# Substitutions in a minibinder against a DUF1579 protein

The target is a DUF1579 domain-containing protein from Rhizobiaceae.

Target sequence: MAEITTQHRWLERLVGTWDVSDEAMAGPPAEVTWTETVRRIGGLWVLCEGRGLMPDGEPGESVMTIGYDPARDRYIGSWIGSMMTHLWHYDGILEPTGNVLALHSEGPDFENEGKRLPYQDVITFIDDDHRTLTALVDKPGKGWEKMMEVHYWRRR

Starting binder sequence: MKIEEILERMGLKLVPEAVEYLRRAMEENGGEMTPDEVFEELYKFYRRGPNPYLIWLEEQKKKYKK

A model of the two together, with the target as the first chain:
């Protein structure tokens, strides 16, 4: 029987419906282009389902899973999206404050077919109803570069 | 103005908001835009969008280079 730890319970902060916007400093968005619904899978996991319109107007979907591996003291999970075939695997660390979860992964080097690079998806809680997702890539000779940062606002 | 012709030649379909953004960017830069400049502007436009948008752009750029 799997024990539900404090680290598993932390995932509850993610549960809810979130509106995603590019308005970093303006508060909740006036127009929402992407949404993410997060629910528990038992007490050990969360499932994050993203939906929206892609830049070409076609439907887009994503699924993120997040759990915690007590044996390694690491958060674990996956990401898939309707726009690519790569299965992203997460391995991450929650900072002691409980506000920053850095999920490391590996993915395609889009500039060099067949090559892989280290990535991070960093979840930062500004408060309980407002979080960011910052994506970074570690490029040869340049180090870690921020690719994007997007704001998630909890829908009431 | 010719942004729609450039996009058609690139095989790149975009929502109206992105096309209008590119149209304005092209006008501000002298009425011309290369395919590389289109991708650069789209990166700026979607820089604060969710991960699926940036991944989509990378996949489109890869397709174009082939």
């Amino acid at each position: 029987m799997a024990e539900i730890t404090t680290q598993h319970r932390w995932l509850e902060r993610l549960v809810g419906t979130w509106d995603v916007s590019d308005e970093a400093m303006a508060g909740p968005p006036a127009e929402v282009t992407w949404t993410e619904t997060v629910r528990r899978i038992g007490g050990l996991w969360v499932l994050c389902e993203g939906r929206g319109l892609m830049p070409d107007g076609e439907p887009g979907e994503s699924v993120m899973t997040i759990g915690y591996d007590p044996a390694r003291d690491r958060y674990i999970g996956s990401w898939i999206g309707s726009m690519m075939t790569h299965l992203w695997h997460y391995d991450g660390i929650l900072e002691p404050t409980g506000n920053v979860l850095a999920l490391h992964s590996e993915g395609p080097d889009f500039e060099n077919e067949g090559k892989r690079l280290p990535y991070q998806d960093v979840i930062t809680f500004i408060d309980d109803d407002h979080r960011t997702l910052t994506a970074l890539v570690d490029k040869p000779g340049k180090g870690w570069e921020k690719m994007m940062e997007v704001h998630y606002w909890r829908r009431r | 103005m010719k942004i729609e012709e450039i996009l058609e030649r690139m095989g790149l379909k975009l929502v109206p908001e992105a096309v209008e953004y590119l149209r304005r960017a092209m006008e501000e830069n002298g009425g011309e835009m290369t395919p590389d400049e289109v991708f650069e502007e789209l990166y700026k436009f979607y820089r604060r969008g969710p991960n699926p948008y940036l991944i989509w752009l990378e996949e489109q750029k890869k397709k174009y280079k082939k």

All structures here are modeled, so every effect on binding is a prediction rather than a measurement.

1. Problem: With the starting binder as the reference, does binding go down after Phe45 to Arg? Solution: Yes, predicted binding falls sharply. Phe45, in binder helix 3, has no steady contact with the target, yet the arginine design cannot be placed on the target with confidence. Contacts do not explain this, though the ring may support the binder's own fold in a way a charged side chain cannot. Phe45 stays.

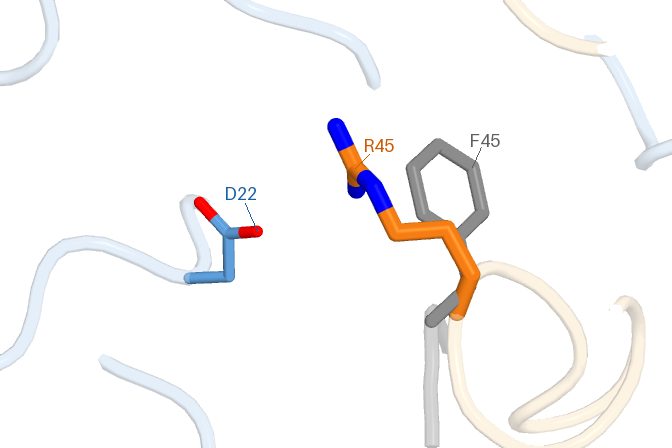
Phe45 to Arg, overlaid on the reference pose near target Asp22, with the old side chain gray, the new one orange and the target's residues blue. Each close-up shows one of several predicted models, with close polar atoms joined by dashes; the text counts only contacts that most of the models share.

2. Problem: Is binder Glu58 to Leu affinity-enhancing, affinity-reducing or neutral? Solution: It is predicted to be strongly affinity-enhancing. Both side chains rest against target Phe110 from helix 4, and binder Glu59 now joins them there. A nonpolar leucine probably suits that aromatic ring better than a carboxylate, which is costly to shield from water. This design becomes the reference.

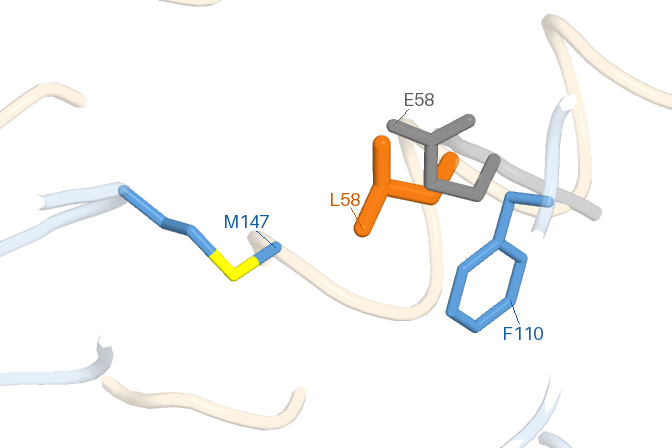
Binder Glu58 to Leu, with target Phe110 and Met147.

3. Problem: Could Gly49 to Leu boost binding? Solution: No, it is expected to reduce binding. This binder loop glycine only grazes target Met25, Met148 and Val150, and leucine makes similarly faint contact with target Val20, Val32, Met148 and Val150. Binder Leu54 also loses target Met148. The added side chain gains no firm packing, but the contacts leave the cause of the decline uncertain. Gly49 stays.

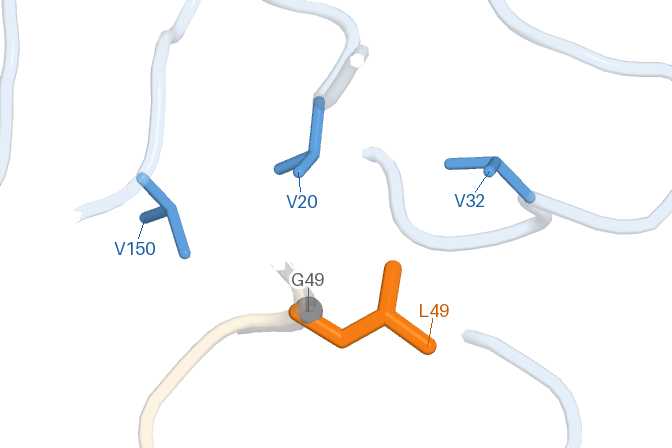
Gly49 to Leu, with target Val20, Val32 and Val150.

4. Problem: Would Trp56 to Arg hurt how the binder sticks to the target? Solution: Yes, it is predicted to hurt badly. In the reference, this helix 4 tryptophan lies against target Met54, Pro55, Asp56 and Met83. With arginine, no reliable bound arrangement emerges. Despite the aspartate, the patch is mostly nonpolar and probably needs a ring more than a positive charge. Trp56 stays.

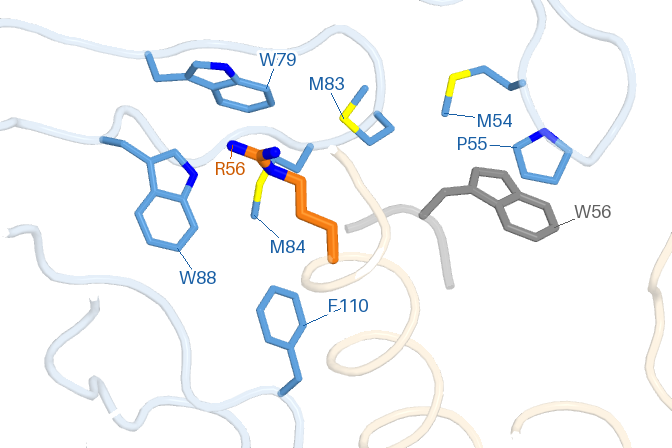
Trp56 to Arg, overlaid on the reference pose, with target Met54, Pro55, Trp79 and Met83 among the residues shown.

5. Problem: What does Tyr46 to Trp do to affinity? Solution: It greatly reduces predicted affinity. Either ring reaches target Pro55 from helix 3, but with tryptophan present, binder Tyr53 loses its contact with target Trp34. The larger ring may fit this site poorly and disturb neighboring packing. The substitution is dropped.

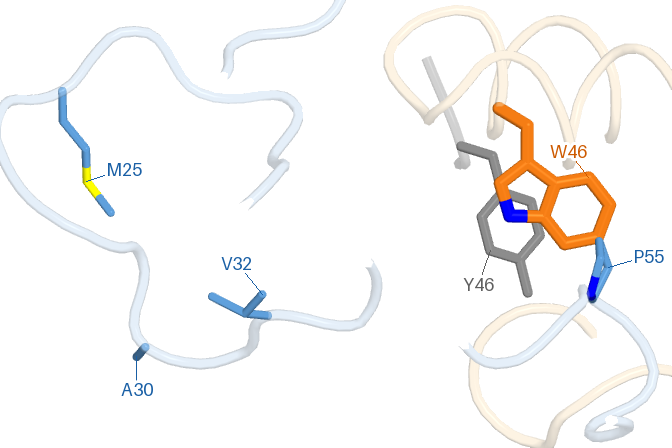
Tyr46 to Trp, with target Met25, Ala30, Val32 and Pro55.

6. Problem: Does binding go down after Tyr46 to Phe? Solution: Yes, computed binding goes down. The ring still meets target Pro55, and binder Arg47 even gains hydrogen bonds to the backbone of target Lys146 and Met147, along with packing against Met148. Tyrosine's hydroxyl appears to matter, although the contacts do not show why. Extra contacts need not make a better design, and Tyr46 stays.

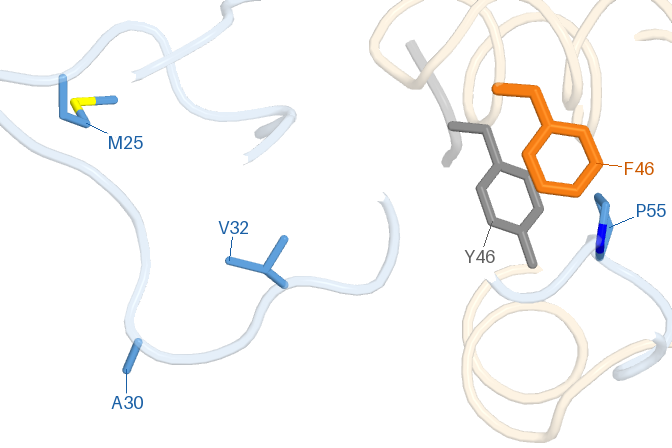
Tyr46 to Phe, with target Met25, Ala30, Val32 and Pro55.

7. Problem: Is Leu14 to Trp affinity-enhancing, affinity-reducing or neutral? Solution: It is modeled as strongly affinity-reducing. Leucine in this binder loop sits against target Pro55, which tryptophan only brushes. Binder Lys13 loses its salt bridge to target Glu58, binder Val15 its backbone hydrogen bond to target Pro55, and binder Glu59 its contact with target Phe110. The bulky indole plausibly displaces the loop, spoiling its neighbors' interactions. Leu14 stays.

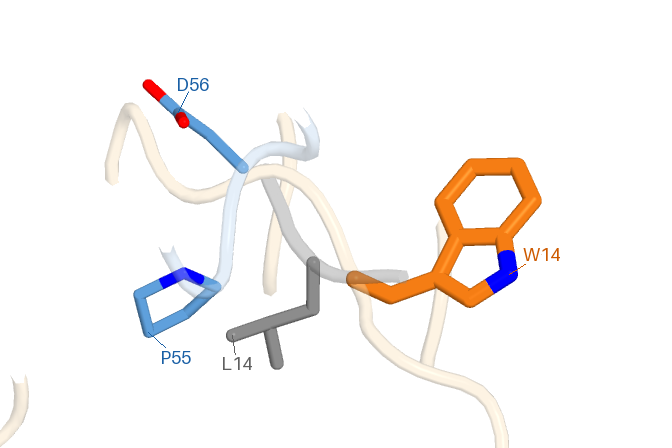
Leu14 to Trp, with target Pro55 and Asp56.

8. Problem: Could Gly49 to Phe boost binding? Solution: No, predicted binding stays about level. Where the loop glycine makes only glancing contacts, phenylalanine settles against target Thr33, and binder Tyr53 gains a hydrogen bond to that residue's backbone. Binder Leu54 loses target Met148, as it does in the Leu49 design. The gains may offset a cost of replacing glycine that leucine leaves unpaid. The reference is unchanged.

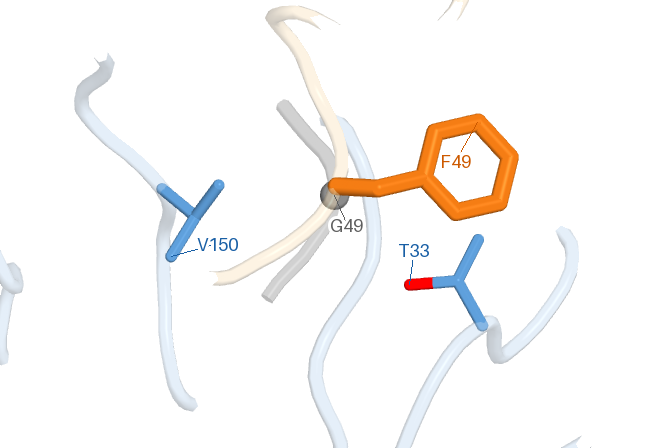
Gly49 to Phe, with target Thr33 and Val150.

9. Problem: Would Pro50 to Phe hurt the binder's hold on the target? Solution: Yes, the predicted harm is large. Proline, in the loop just before helix 4, touches target Trp34. Phenylalanine keeps that contact and adds target Val20 and Val150, so lost packing is not the explanation. Proline's restricted backbone may instead shape the entry into the helix. Pro50 stays.

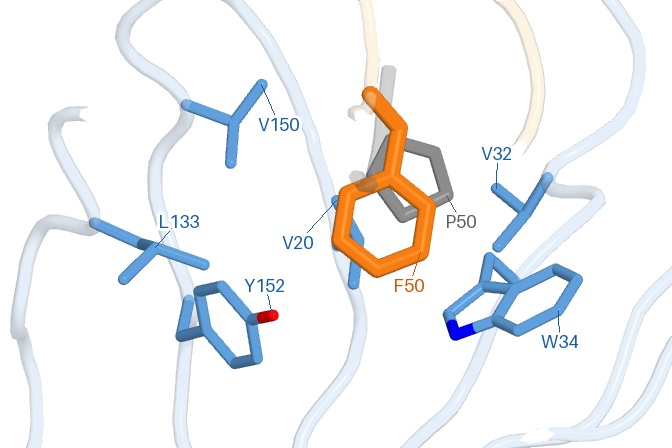
Pro50 to Phe, with target residues including Val20, Trp34 and Val150.

10. Problem: What does Trp56 to Tyr do to affinity? Solution: It leaves computed affinity about the same. Tyrosine preserves the helix 4 contacts with target Met54, Pro55 and Asp56, giving up only Met83. Set beside the arginine result, this suggests that an aromatic face is what counts here and that a smaller one suffices. The reference keeps Trp56.

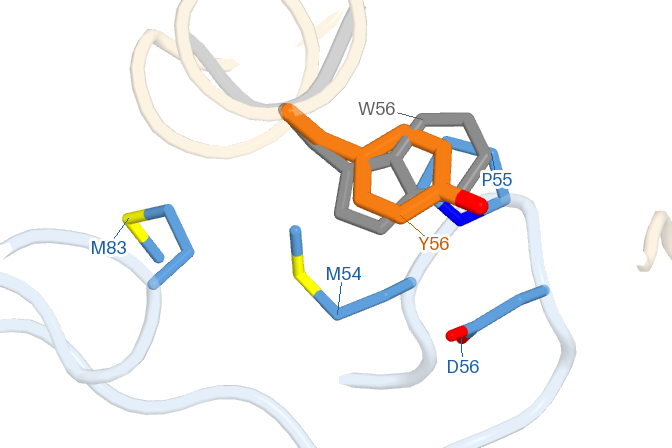
Trp56 to Tyr, with target Met54, Pro55, Asp56 and Met83.

11. Problem: Does binding go down after Arg48 to Ala? Solution: No, it is predicted to stay level. This binder loop position touches target Met25 with either side chain. Since a methyl group serves about as well, arginine's length and charge seem to contribute little. The substitution is not carried forward.

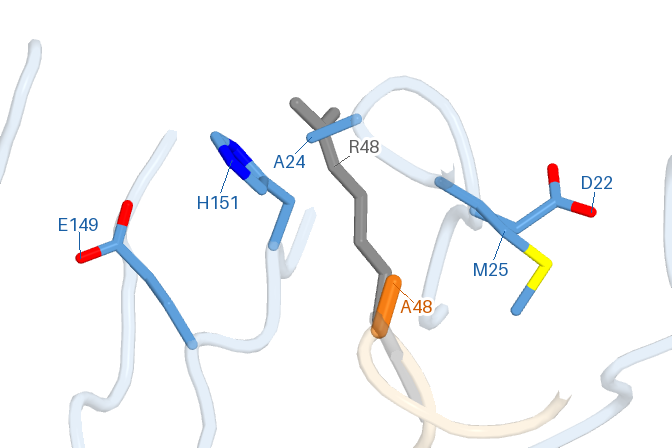
Arg48 to Ala, with target Asp22, Ala24, Met25, Glu149 and His151.

12. Problem: Is Glu59 to Trp affinity-enhancing, affinity-reducing or neutral? Solution: It is predicted to be strongly affinity-reducing. Glutamate on helix 4 contacts target Phe110, while tryptophan reaches both Phe110 and Met84. Meanwhile, binder Pro52 loses target Trp79. The large indole may alter how the helix sits, although that lost contact is not established as the cause. Glu59 stays.

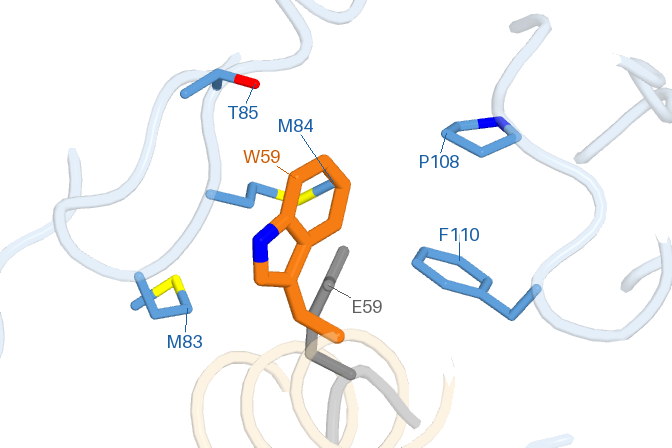
Glu59 to Trp, with target Met83, Met84, Thr85, Pro108 and Phe110.

13. Problem: Could Leu54 to Tyr boost binding? Solution: No, binding is expected to stay level. Both residues lie against target Met147 and Met148 from helix 4. Methionines are flexible and can presumably accommodate either a branched or an aromatic partner, with no advantage for the ring. The reference keeps Leu54.

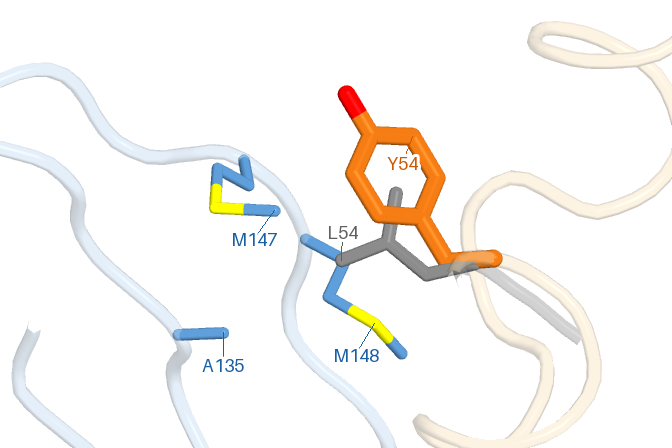
Leu54 to Tyr, with target Ala135, Met147 and Met148.

14. Problem: Would Glu59 to His hurt how the binder sticks? Solution: No, no real effect is predicted. Like tryptophan, histidine retains target Phe110 and adds target Met84, but here binder Pro52 stays against target Trp79. Reaching Met84 thus seems to bring little benefit, and the contrast between the two rings points to a size limit. The reference keeps Glu59.

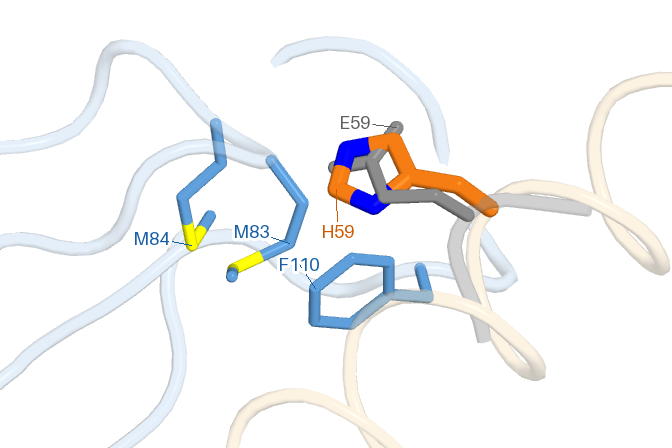
Glu59 to His, with target Met83, Met84 and Phe110.

15. Problem: What does Arg24 to Glu do to affinity? Solution: It leaves modeled affinity essentially alone. Neither side chain at this helix 2 position steadily touches the target, which probably explains why charge reversal is tolerated. Elsewhere, binder Arg48 gains target Ala26 and binder Pro52 loses target Trp79, so that loss does not always bring a penalty. Arg24 stays.

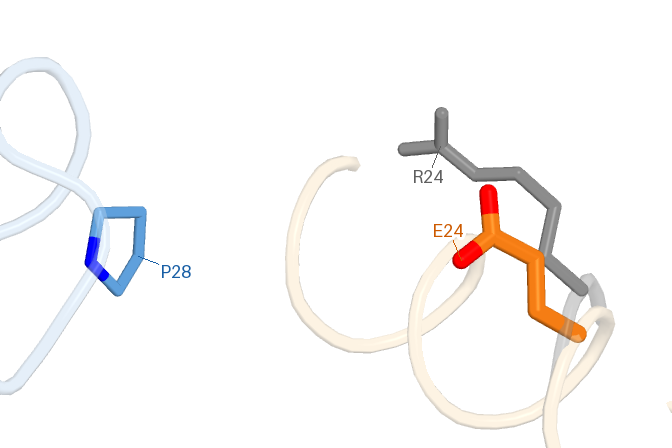
Arg24 to Glu, with target Pro28.

16. Problem: Does binding go down after Tyr46 to Gly? Solution: Yes, predicted binding drops steeply. Removing the ring ends this position's contact with target Pro55. Binder Lys13 also parts from target Asp56, and binder Tyr53 from target Trp34. A new hydrogen bond from binder Arg47 to the target Met147 backbone and packing of binder Leu57 against target Pro55 do not compensate. Together, the three replacements suggest that both tyrosine's size and its hydroxyl matter. Tyr46 stays.

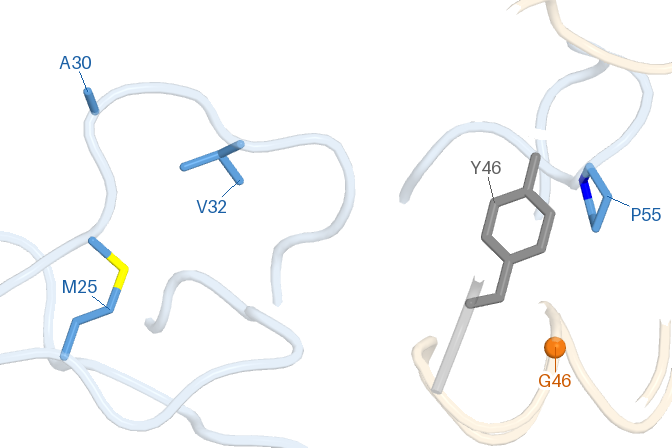
Tyr46 to Gly, with target Met25, Ala30, Val32 and Pro55.

17. Problem: Is Tyr53 to Trp affinity-enhancing, affinity-reducing or neutral? Solution: It is predicted to be affinity-enhancing. This helix 4 tyrosine lies against target Val32, Trp34, Leu53, Met54 and Pro55. Tryptophan trades the first three for target Met25, while preserving a hydrogen bond to the target Leu53 backbone. Binder Arg47 also gains packing against target Met148 and a backbone-to-backbone hydrogen bond with target Glu149. The broad indole may suit the methionines, and the Arg47 contacts may help too. This design becomes the reference.

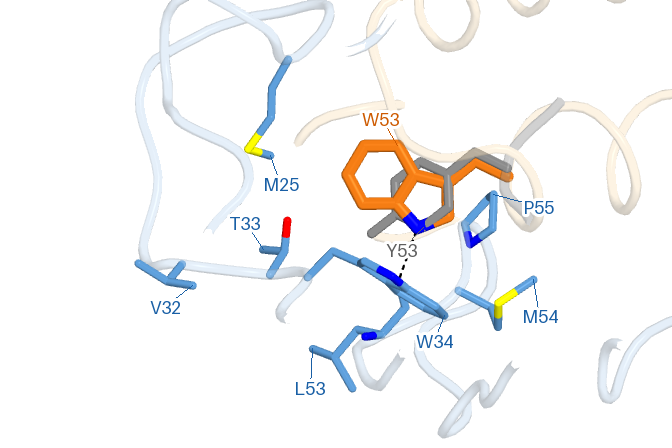
Tyr53 to Trp, with target residues including Met25, Trp34, Leu53, Met54 and Pro55.

18. Problem: Could Leu58 to Met boost binding? Solution: No, it is expected to reduce binding. Methionine keeps the helix 4 contact with target Phe110 and extends to target Met147, so the contacts alone do not explain the decline. Both side chains are nonpolar, but branched leucine may fit the ring more snugly and lose less freedom on binding. Leu58 stays.

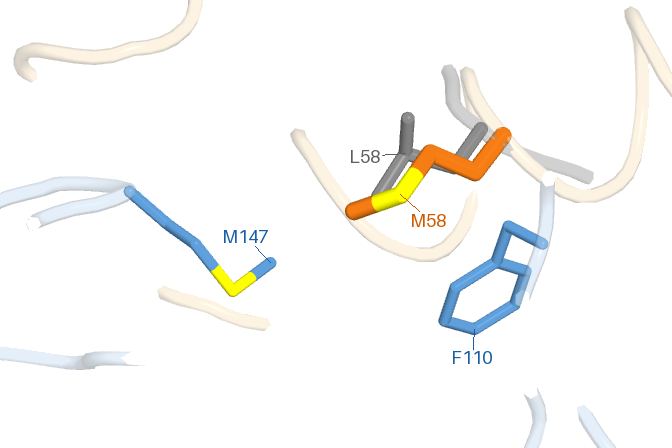
Leu58 to Met, with target Phe110 and Met147.

The best design overall carries Glu58 to Leu and Tyr53 to Trp. It is predicted to bind far better than the starting binder, and its interface is modeled with confidence.

Final binder sequence: MKIEEILERMGLKLVPEAVEYLRRAMEENGGEMTPDEVFEELYKFYRRGPNPWLIWLLEQKKKYKK

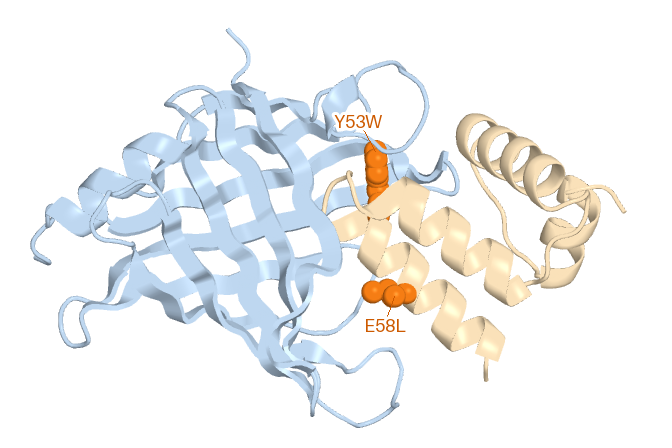
The whole final complex, with the target pale blue, the binder pale orange and the substituted side chains, Trp53 and Leu58, as orange spheres.

The predictions favor a binder whose helix 4 presents a largely nonpolar face to the target's methionines and aromatic rings. At binder position 58, against target Phe110, they prefer leucine to glutamate or methionine. Over target Met54 and Pro55, they favor tryptophan at position 53 and either tryptophan or tyrosine at 56. Position 54 accepts leucine or tyrosine against target Met147 and Met148. Binder Pro52 and Ile55 cover target Trp79 and Met83, although alternatives there are untested.

Outside that helix, the predictions favor binder Tyr46 and Leu14 against target Pro55, with the neighboring binder Lys13 salt bridge and Val15 backbone hydrogen bond intact. They also favor keeping binder Pro50 beside target Trp34, and binder Phe45, which meets target Gly27 and Pro28 in the final model. Binder positions 24 and 48 tolerate the substitutions tried.

The binder choices predicted to weaken binding are arginine at 45 or 56, tryptophan at 14 or 59, phenylalanine at 50, leucine at 49, and tryptophan, phenylalanine or glycine at 46. In these models, a side chain that fits its patch counts for more than one that simply touches more of the target.